Interviewer: The target is an SRPBCC family protein from a Dehalococcoidia bacterium.

Target sequence: MTTLTTKTIVATIDAPFGKVAADLAETFTYPEWGAEFFDGPLRQDSSGGLIVHLPAMGRDVQYRVETDLEHGIFDIFIAPLDGQFAPPLPVRLLRKDDGVDVLRTLIRLPEIPEEGWEQRIAAMERELQRFNQHHQG

Starting nanobody sequence: QVQLVESGGGLVQPGGSLRLSCVDSRSTSKGYSRNWYRQAPGKERELVAALIDGRITNYADSVKGRFTISRDNAKNTVYLQMRDLKPEDTAVYYCNLFFWALLVSGPWGQGTQVTVSS

The two are predicted to dock like this:
Amino acid sequence: MTTLTTKTIVATIDAPFGKVAADLAETFTYPEWGAEFFDGPLRQDSSGGLIVHLPAMGRDVQYRVETDLEHGIFDIFIAPLDGQFAPPLPVRLLRKDDGVDVLRTLIRLPEIPEEGWEQRIAAMERELQRFNQHHQG
Amino acid sequence: QVQLVESGGGLVQPGGSLRLSCVDSRSTSKGYSRNWYRQAPGKERELVAALIDGRITNYADSVKGRFTISRDNAKNTVYLQMRDLKPEDTAVYYCNLFFWALLVSGPWGQGTQVTVSS
């Protein structure tokens, strides 16, 4: 029996905290980070919120990010166009002597099967690898 | 663990109808999209219909007006009612769950074959 728990994926980026924070804020504002989930260009609704297409549902979704660059806090919110926002997908930055850790955390709901969960974790690892490659050098 | 079982496929003439069924054991609809996909030989799997949070429907342009997705909560079954079938609808049809709140794809069934030919 598999225990359903919180999972955090960590990547260490060899760059100053301020640069990583600014780059992540830009990355999450424009959802290229999530190319495996979203496609097509961004649109804005009348309130200035973002709309992106989510092929897995064949529909556009509301997309918002709340940030605190000083403390490395990024919360990503998603909702169907005619639905309510789910709890955020959190991203956190931690300062270290040898770089910056980027932490992405998901809580596994009881209904989520092992196969889908493993695929989602692998996708997050690929997302972080692409971001890390941007900072190499 | 969630298990998805598709049924209802078969051979049908153009203009005919079929109803596909997908049994899932889940009792709640919130936070989920219950999807039908299809895959023709040599082609990518494509979304055909989605039932989002048990109420919001979406359809591929190629099937709008001909296909209807619905759910019978008492039977834990999602249906895809297909009418006015055409040869281009020939494919293996899969049901799938998508947890949109976490961007997590649920399991896939083994699929059911629909063949439309004269």

Designer: All the structures and outcomes here are computed predictions, with no experimental test behind them.

Interviewer: Numbering sequentially along each chain, what do the binder mutations Y32H in CDR1 and L102F in CDR3 do?

Designer: The variant scores level with the starting design, which remains the parent. Neither can be placed reliably on the target, so contacts cannot tell us what these aromatic rings do.

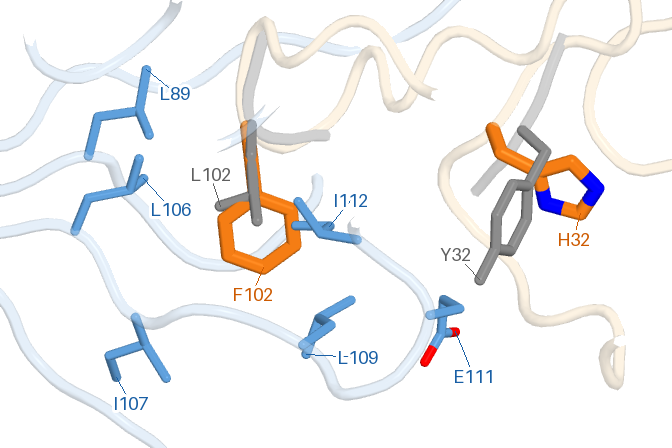
Binder mutations L102F and Y32H near target Leu89, Leu106 and Glu111, with old side chains gray, new ones orange and target residues blue. Dashes in these pictures mark polar contacts in a single prediction; the text counts only contacts that most of the models share.

Interviewer: What about T57V in CDR2 with L103M in CDR3?

Designer: That pair underperforms in silico and is dropped. Valine replaces a hydroxyl with a methyl, and methionine is more flexible than leucine, but the binding mode is still uncertain and the cause is unclear.

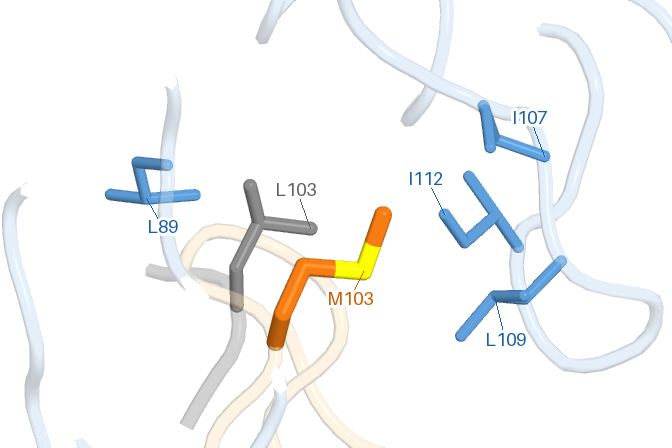
L103M near target Leu89, Ile107 and Ile112, with the old binder laid onto the new pose.

Interviewer: And Y32N together with N58L in CDR2?

Designer: It scores below the parent. One loop loses a ring and the other a polar amide, but with no dependable model of the complex, I can't assign the loss to either.

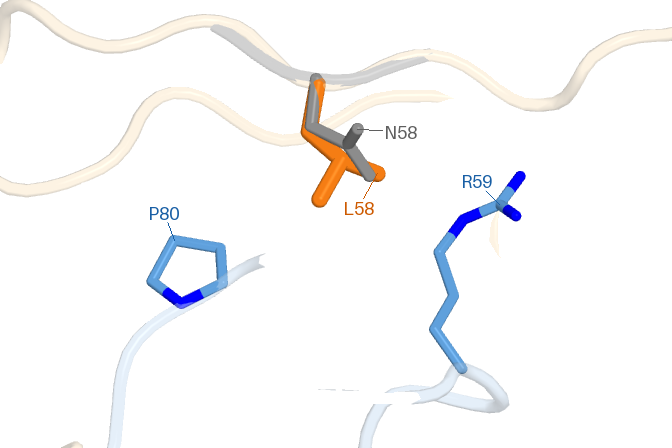
N58L near target Arg59 and Pro80, with the old binder overlaid on the new pose.

Interviewer: How does Y32F with L102N fare?

Designer: It gives a predicted gain and becomes the parent. The nanobody now settles into a defined position. Its Asn102 lies against target Leu106 and Ile112, hydrogen-bonds to the backbone of target Ile107, and uses its own backbone to bond with target Arg120. Binder Phe32 makes no consistent contact. An amide may suit this spot because it can pair with a strand's backbone amid nonpolar side chains, though the two mutations aren't separated.

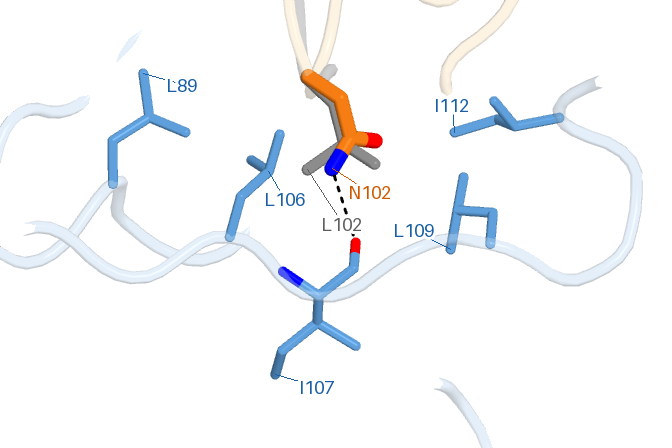
L102N among target Leu106, Ile107 and Ile112.

Interviewer: What happens with F99S in CDR3?

Designer: The prediction is essentially unchanged, and the parent stays. Binder Phe99 rests on target Glu111 and Ile112, whereas serine only grazes Leu109 and Ile112. Elsewhere, binder Arg26 and Phe32 pick up contacts with that target loop, while binder Thr57 and Leu103 lose some of theirs. These shifts may cancel out.

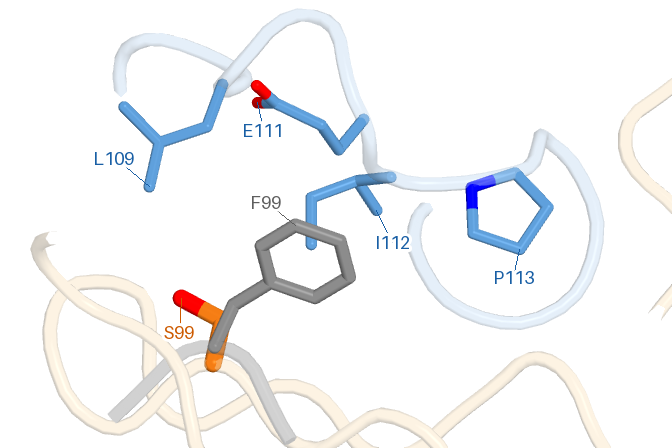
F99S beside target Leu109, Glu111 and Ile112.

Interviewer: And R55G in CDR2 with N102L?

Designer: A large predicted loss. Binder Arg55 had hydrogen-bonded to the backbone of target Asp82, and binder Asn102 to that of target Ile107. Neither replacement has a side chain capable of this, and the placement becomes unreliable. That fits a role for the asparagine, although glycine could also loosen CDR2.

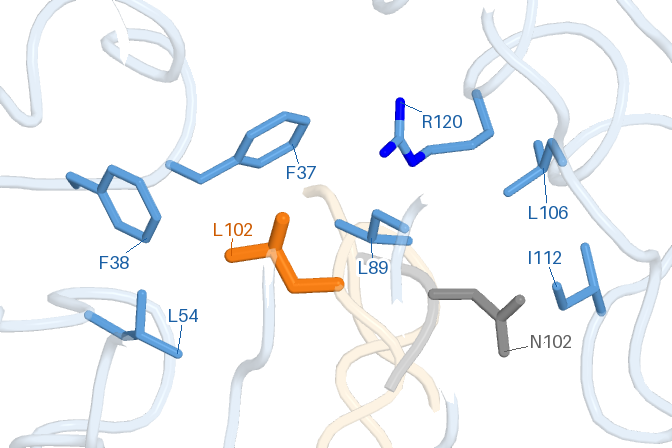
N102L near target Leu106, Ile112 and Arg120.

Interviewer: What does W100L in CDR3 do?

Designer: It is predicted to destabilize the complex severely. Binder Trp100 spans target Met57, Ile78, Ala79, Pro80 and Ala86, and with leucine no clear binding mode remains. Leucine is also hydrophobic, so the patch probably needs the breadth of the indole ring.

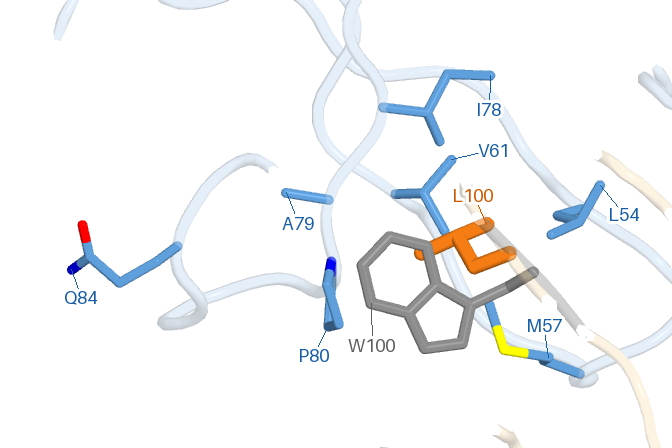
W100L facing target Met57, Ile78, Ala79 and Pro80.

Interviewer: How about F99L?

Designer: This scores below the parent. Leucine contacts target Leu109 and Ile112 instead of Glu111 and Ile112. Binder Phe32 gains target Glu111, but binder Asn102 loses its bond to target Ile107, and binder Val104 leaves target Gly116. Since serine is tolerated here, losing the ring is an unlikely explanation; leucine may instead nudge the rest of CDR3.

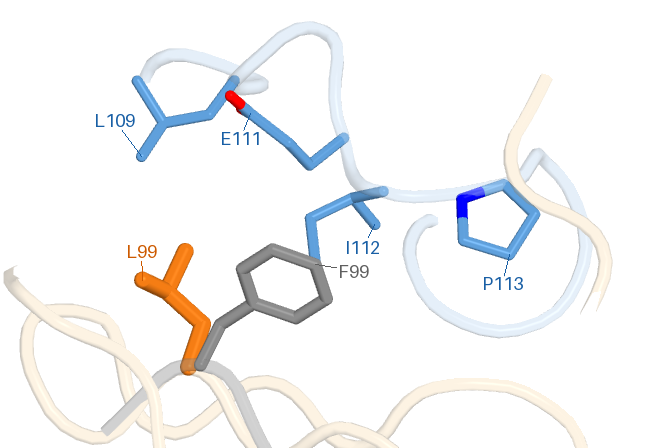
F99L beside target Leu109, Glu111 and Ile112.

Interviewer: And D53S in CDR2?

Designer: It underperforms badly in silico, and the nanobody no longer docks convincingly. Binder Asp53 has no persistent contact with the target, so the interface doesn't explain this. It might support the shape of its own loop.

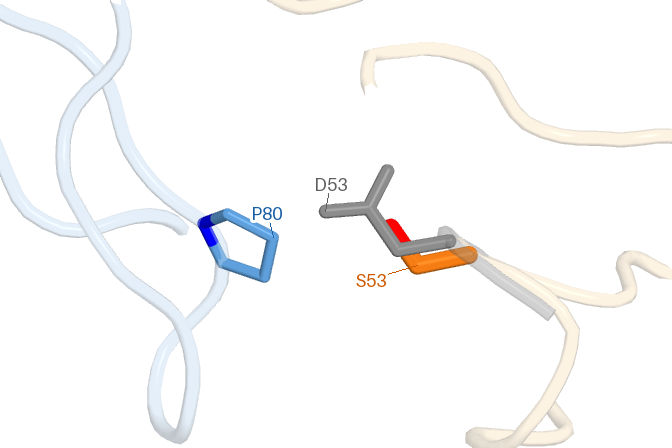
D53S near target Pro80.

Interviewer: What comes of I52W in CDR2 plus V104F in CDR3?

Designer: The variant scores far below the parent. Binder Ile52 fits against target Met57, Arg59 and Pro80, while binder Val104 meets target Ile112 and the helix at Gly116 and Arg120. With the larger rings, the complex is poorly defined. Crowding at either site is plausible.

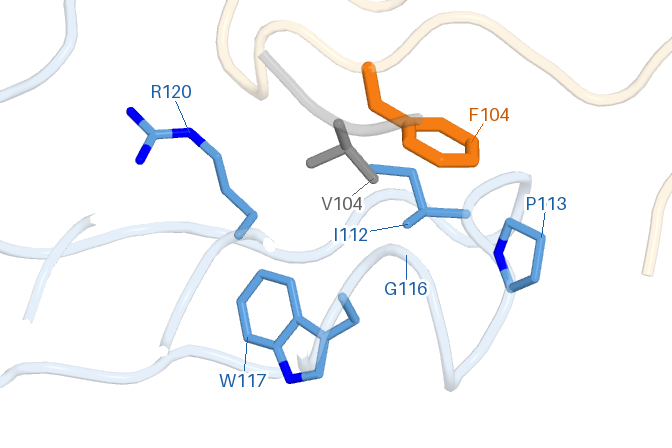
V104F near target Ile112, Gly116 and Arg120.

Interviewer: What about G31Y in CDR1?

Designer: It is predicted to stabilize the complex and is carried forward. Glycine makes no lasting contact, whereas tyrosine reaches target Ala86, Pro87 and Leu109. Covering that nonpolar surface probably helps, and aromatic rings sit well against proline. Binder Ile56 also gains target Asp82, and binder Asn102 bonds to the backbone of target Leu109, though binder Leu103 loses target Phe38.

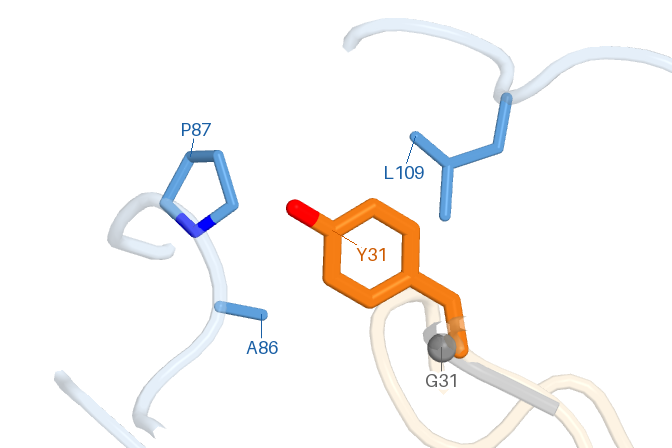
G31Y beside target Ala86, Pro87 and Leu109.

Interviewer: And Y31H with N58L?

Designer: That brings a predicted loss. Histidine keeps target Ala86 but gives up Pro87 and Leu109. Binder Leu58 still touches target Arg59 but cannot make asparagine's hydrogen bonds to the backbone of target Met57 and Gly58. Binder Ser33 also slips off that methionine. Either mutation could be responsible.

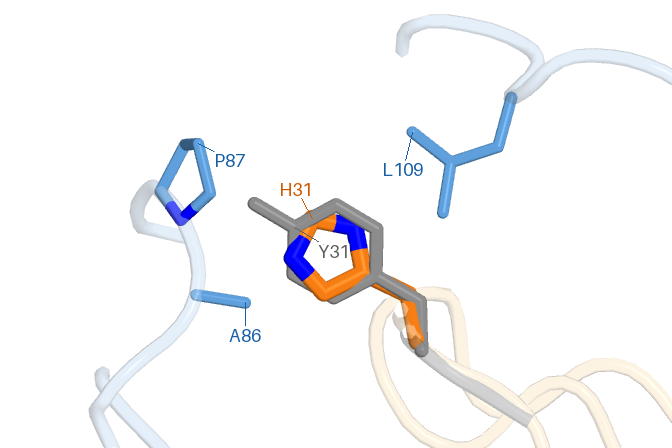
Y31H near target Ala86, Pro87 and Leu109.

Interviewer: How do N35Y in CDR1 and L103Q turn out?

Designer: Together they are predicted to destabilize the complex greatly, leaving its geometry unresolved. Binder Asn35 had bonded to the backbone of target Ala56, and binder Leu103 had nestled against target Phe37, Ile78 and Arg120. Tyrosine may be too bulky for the first site, or glutamine too polar for the second.

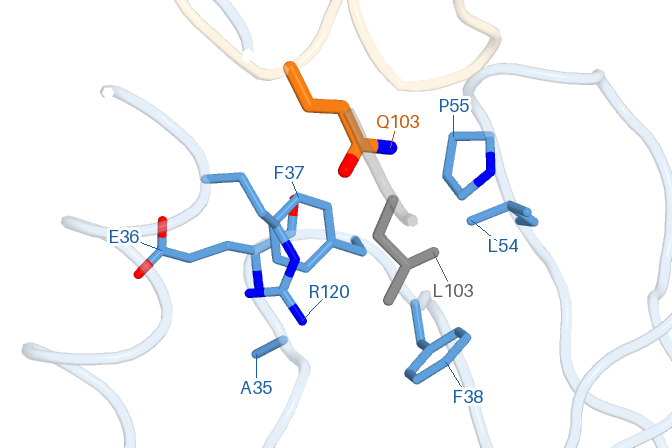
L103Q near target Phe37, Phe38 and Arg120, with the variant laid onto the parent's pose.

Interviewer: What about Y31F with R55P?

Designer: It is about even with the parent, so neither is kept. Phenylalanine retains target Ala86 and Pro87 but not Leu109. Proline loses the bond to target Asp82, and contacts around target Glu111 shift from binder Arg26 to Val2, Thr28 and Ser29. The tyrosine hydroxyl and binder Arg55 both look dispensable, which makes N102L the likelier culprit in its earlier pairing with R55G.

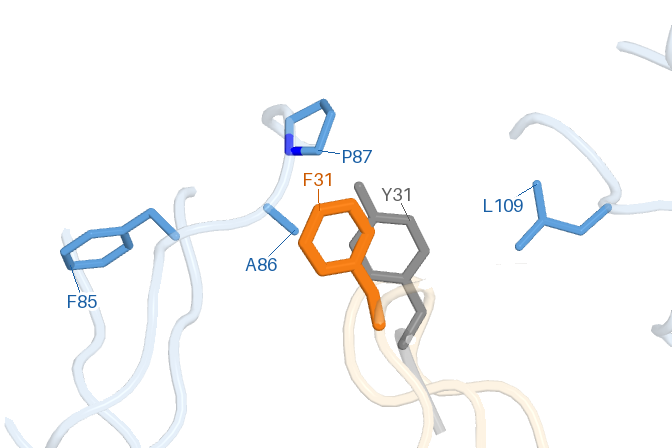
Y31F beside target Ala86, Pro87 and Leu109.

Interviewer: And W100L combined with L103Q?

Designer: The predicted loss is steep, and no trustworthy arrangement emerges. The binder gives up both the tryptophan over target Met57 and Pro80 and the leucine by target Phe37. W100L is already very damaging alone in an earlier parent, so this says little about the glutamine.

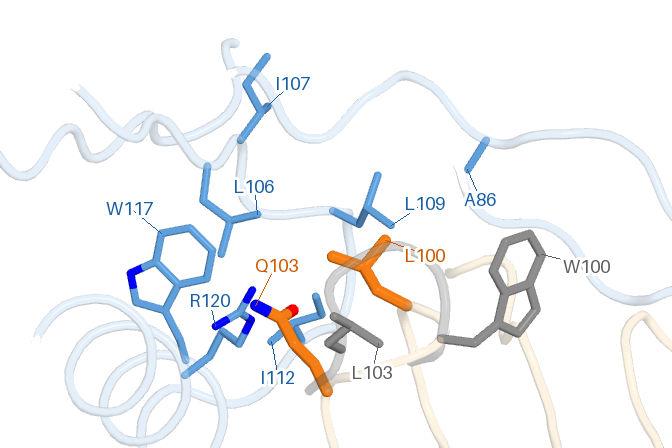
W100L and L103Q with target Ala86, Leu106 and Arg120, the variant overlaid on the parent's pose.

Interviewer: What do F99D and A101P in CDR3 do?

Designer: This variant outperforms the parent in silico and replaces it. Binder Phe99 had covered target Glu111, Ile112 and Pro113, while aspartate merely brushes Leu109 and Ile112. Binder Pro101 sits against target Ala86, which alanine only skimmed. Binder Phe32 gains target Leu109 and Glu111, and binder Val2 also reaches that glutamate, although binder Arg26, Tyr31 and Asn58 shed some contacts. Proline may stiffen the loop, and the smaller aspartate may make room for CDR1, but neither is tested alone.

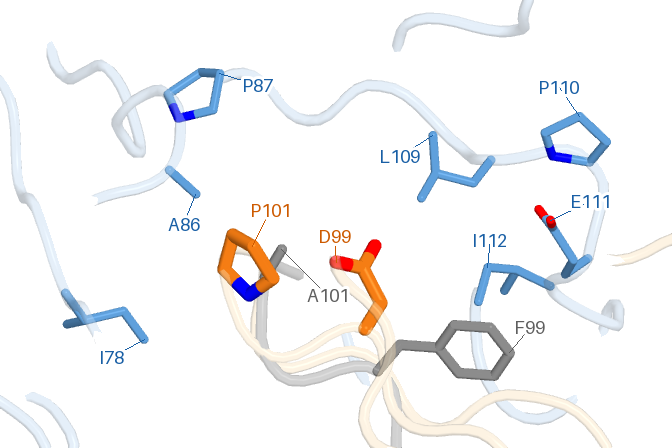
F99D and A101P near target Ala86, Leu109, Glu111 and Ile112.

Interviewer: How about R26S and T28A in CDR1?

Designer: There is no appreciable predicted change, and the parent stands. Serine lies against target Glu111, which arginine hardly reached, while alanine loses the bond that threonine's backbone made to the same residue. This looks like an even trade.

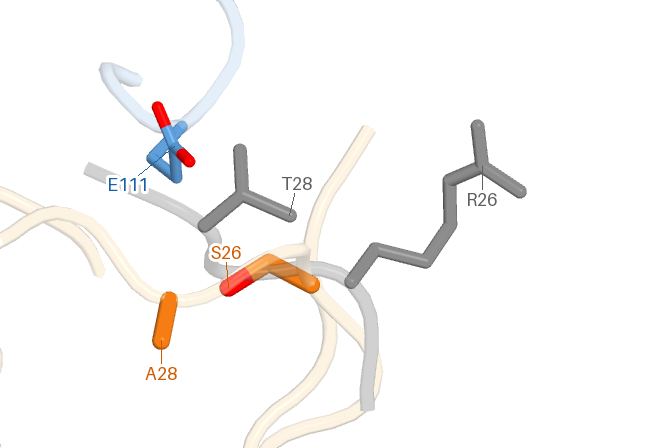
R26S and T28A beside target Glu111.

Interviewer: And F32K with P101Y?

Designer: It scores far below the parent. Lysine keeps target Glu111 but loses phenylalanine's hydrophobic contacts with Leu109 and Ile112. Tyrosine keeps target Ala86 and adds Pro87, Leu89 and a bond to the Pro88 backbone. Binder Asp99 packs more closely, and binder Asn102 regains target Ile107 but loses Leu89, while binder Val2 and Leu97 leave target Glu111. The lost packing may outweigh the additions, though the contacts don't clearly explain so large a drop.

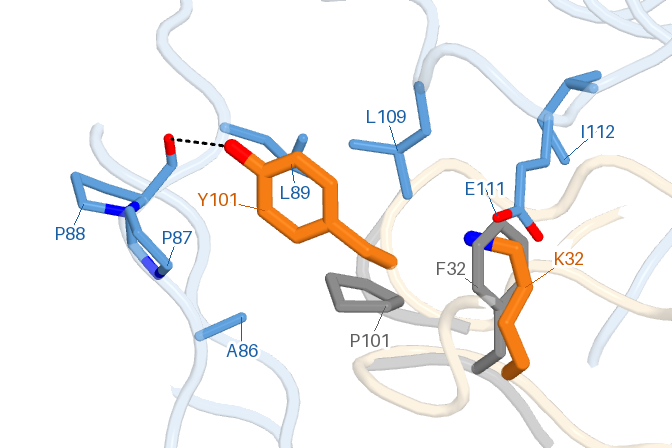
P101Y and F32K near target Ala86, Pro87, Leu89 and Glu111.

Interviewer: Which design comes out best overall?

Designer: The one carrying G31Y, Y32F, F99D, A101P and L102N. It scores far above the start, and its interface is predicted with moderate confidence.

Final sequence: QVQLVESGGGLVQPGGSLRLSCVDSRSTSKYFSRNWYRQAPGKERELVAALIDGRITNYADSVKGRFTISRDNAKNTVYLQMRDLKPEDTAVYYCNLFDWPNLVSGPWGQGTQVTVSS

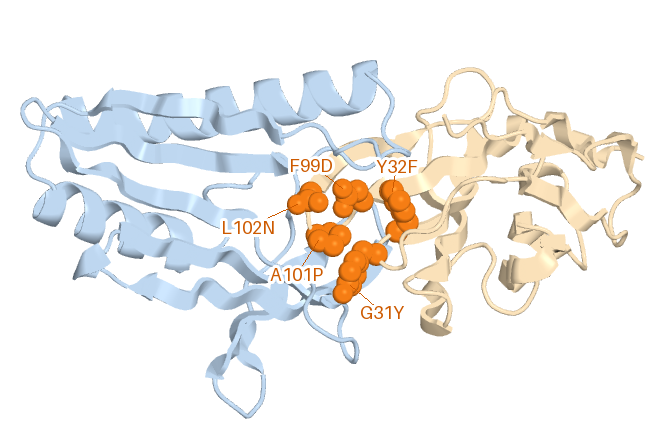
The whole final complex, with the target pale blue, the binder pale orange and side chains that differ from the start as orange spheres.

Interviewer: So what does this target want from a binder?

Designer: The predictions favor hydrophobic coverage supported by hydrogen bonds to the target's backbone. The clearest cases are a broad ring at binder position 100, spanning target Met57 and Ile78 through Pro80, and tyrosine or phenylalanine at binder position 31, against target Ala86 and Pro87.

Paired mutations give more tentative support to binder Asn102 near target Leu89 and Leu106, Phe32 against the target's Leu109 to Ile112 stretch, and Pro101 alongside Asp99. They also favor keeping the aliphatic side chains of binder Ile52, Leu103 and Val104, and the amides of binder Asn35 and Asn58, which bond to the backbone around target Met57.

The models disfavor replacing binder Trp100 or Phe99 with leucine, or Asp53 with serine, even though that aspartate makes no regular contact. Variants with bulky rings at binder positions 35, 52, 101 or 104, lysine at 32 or glutamine at 103 also fare poorly, always in combination. Binder positions 26, 28 and 55 appear to leave more room for change.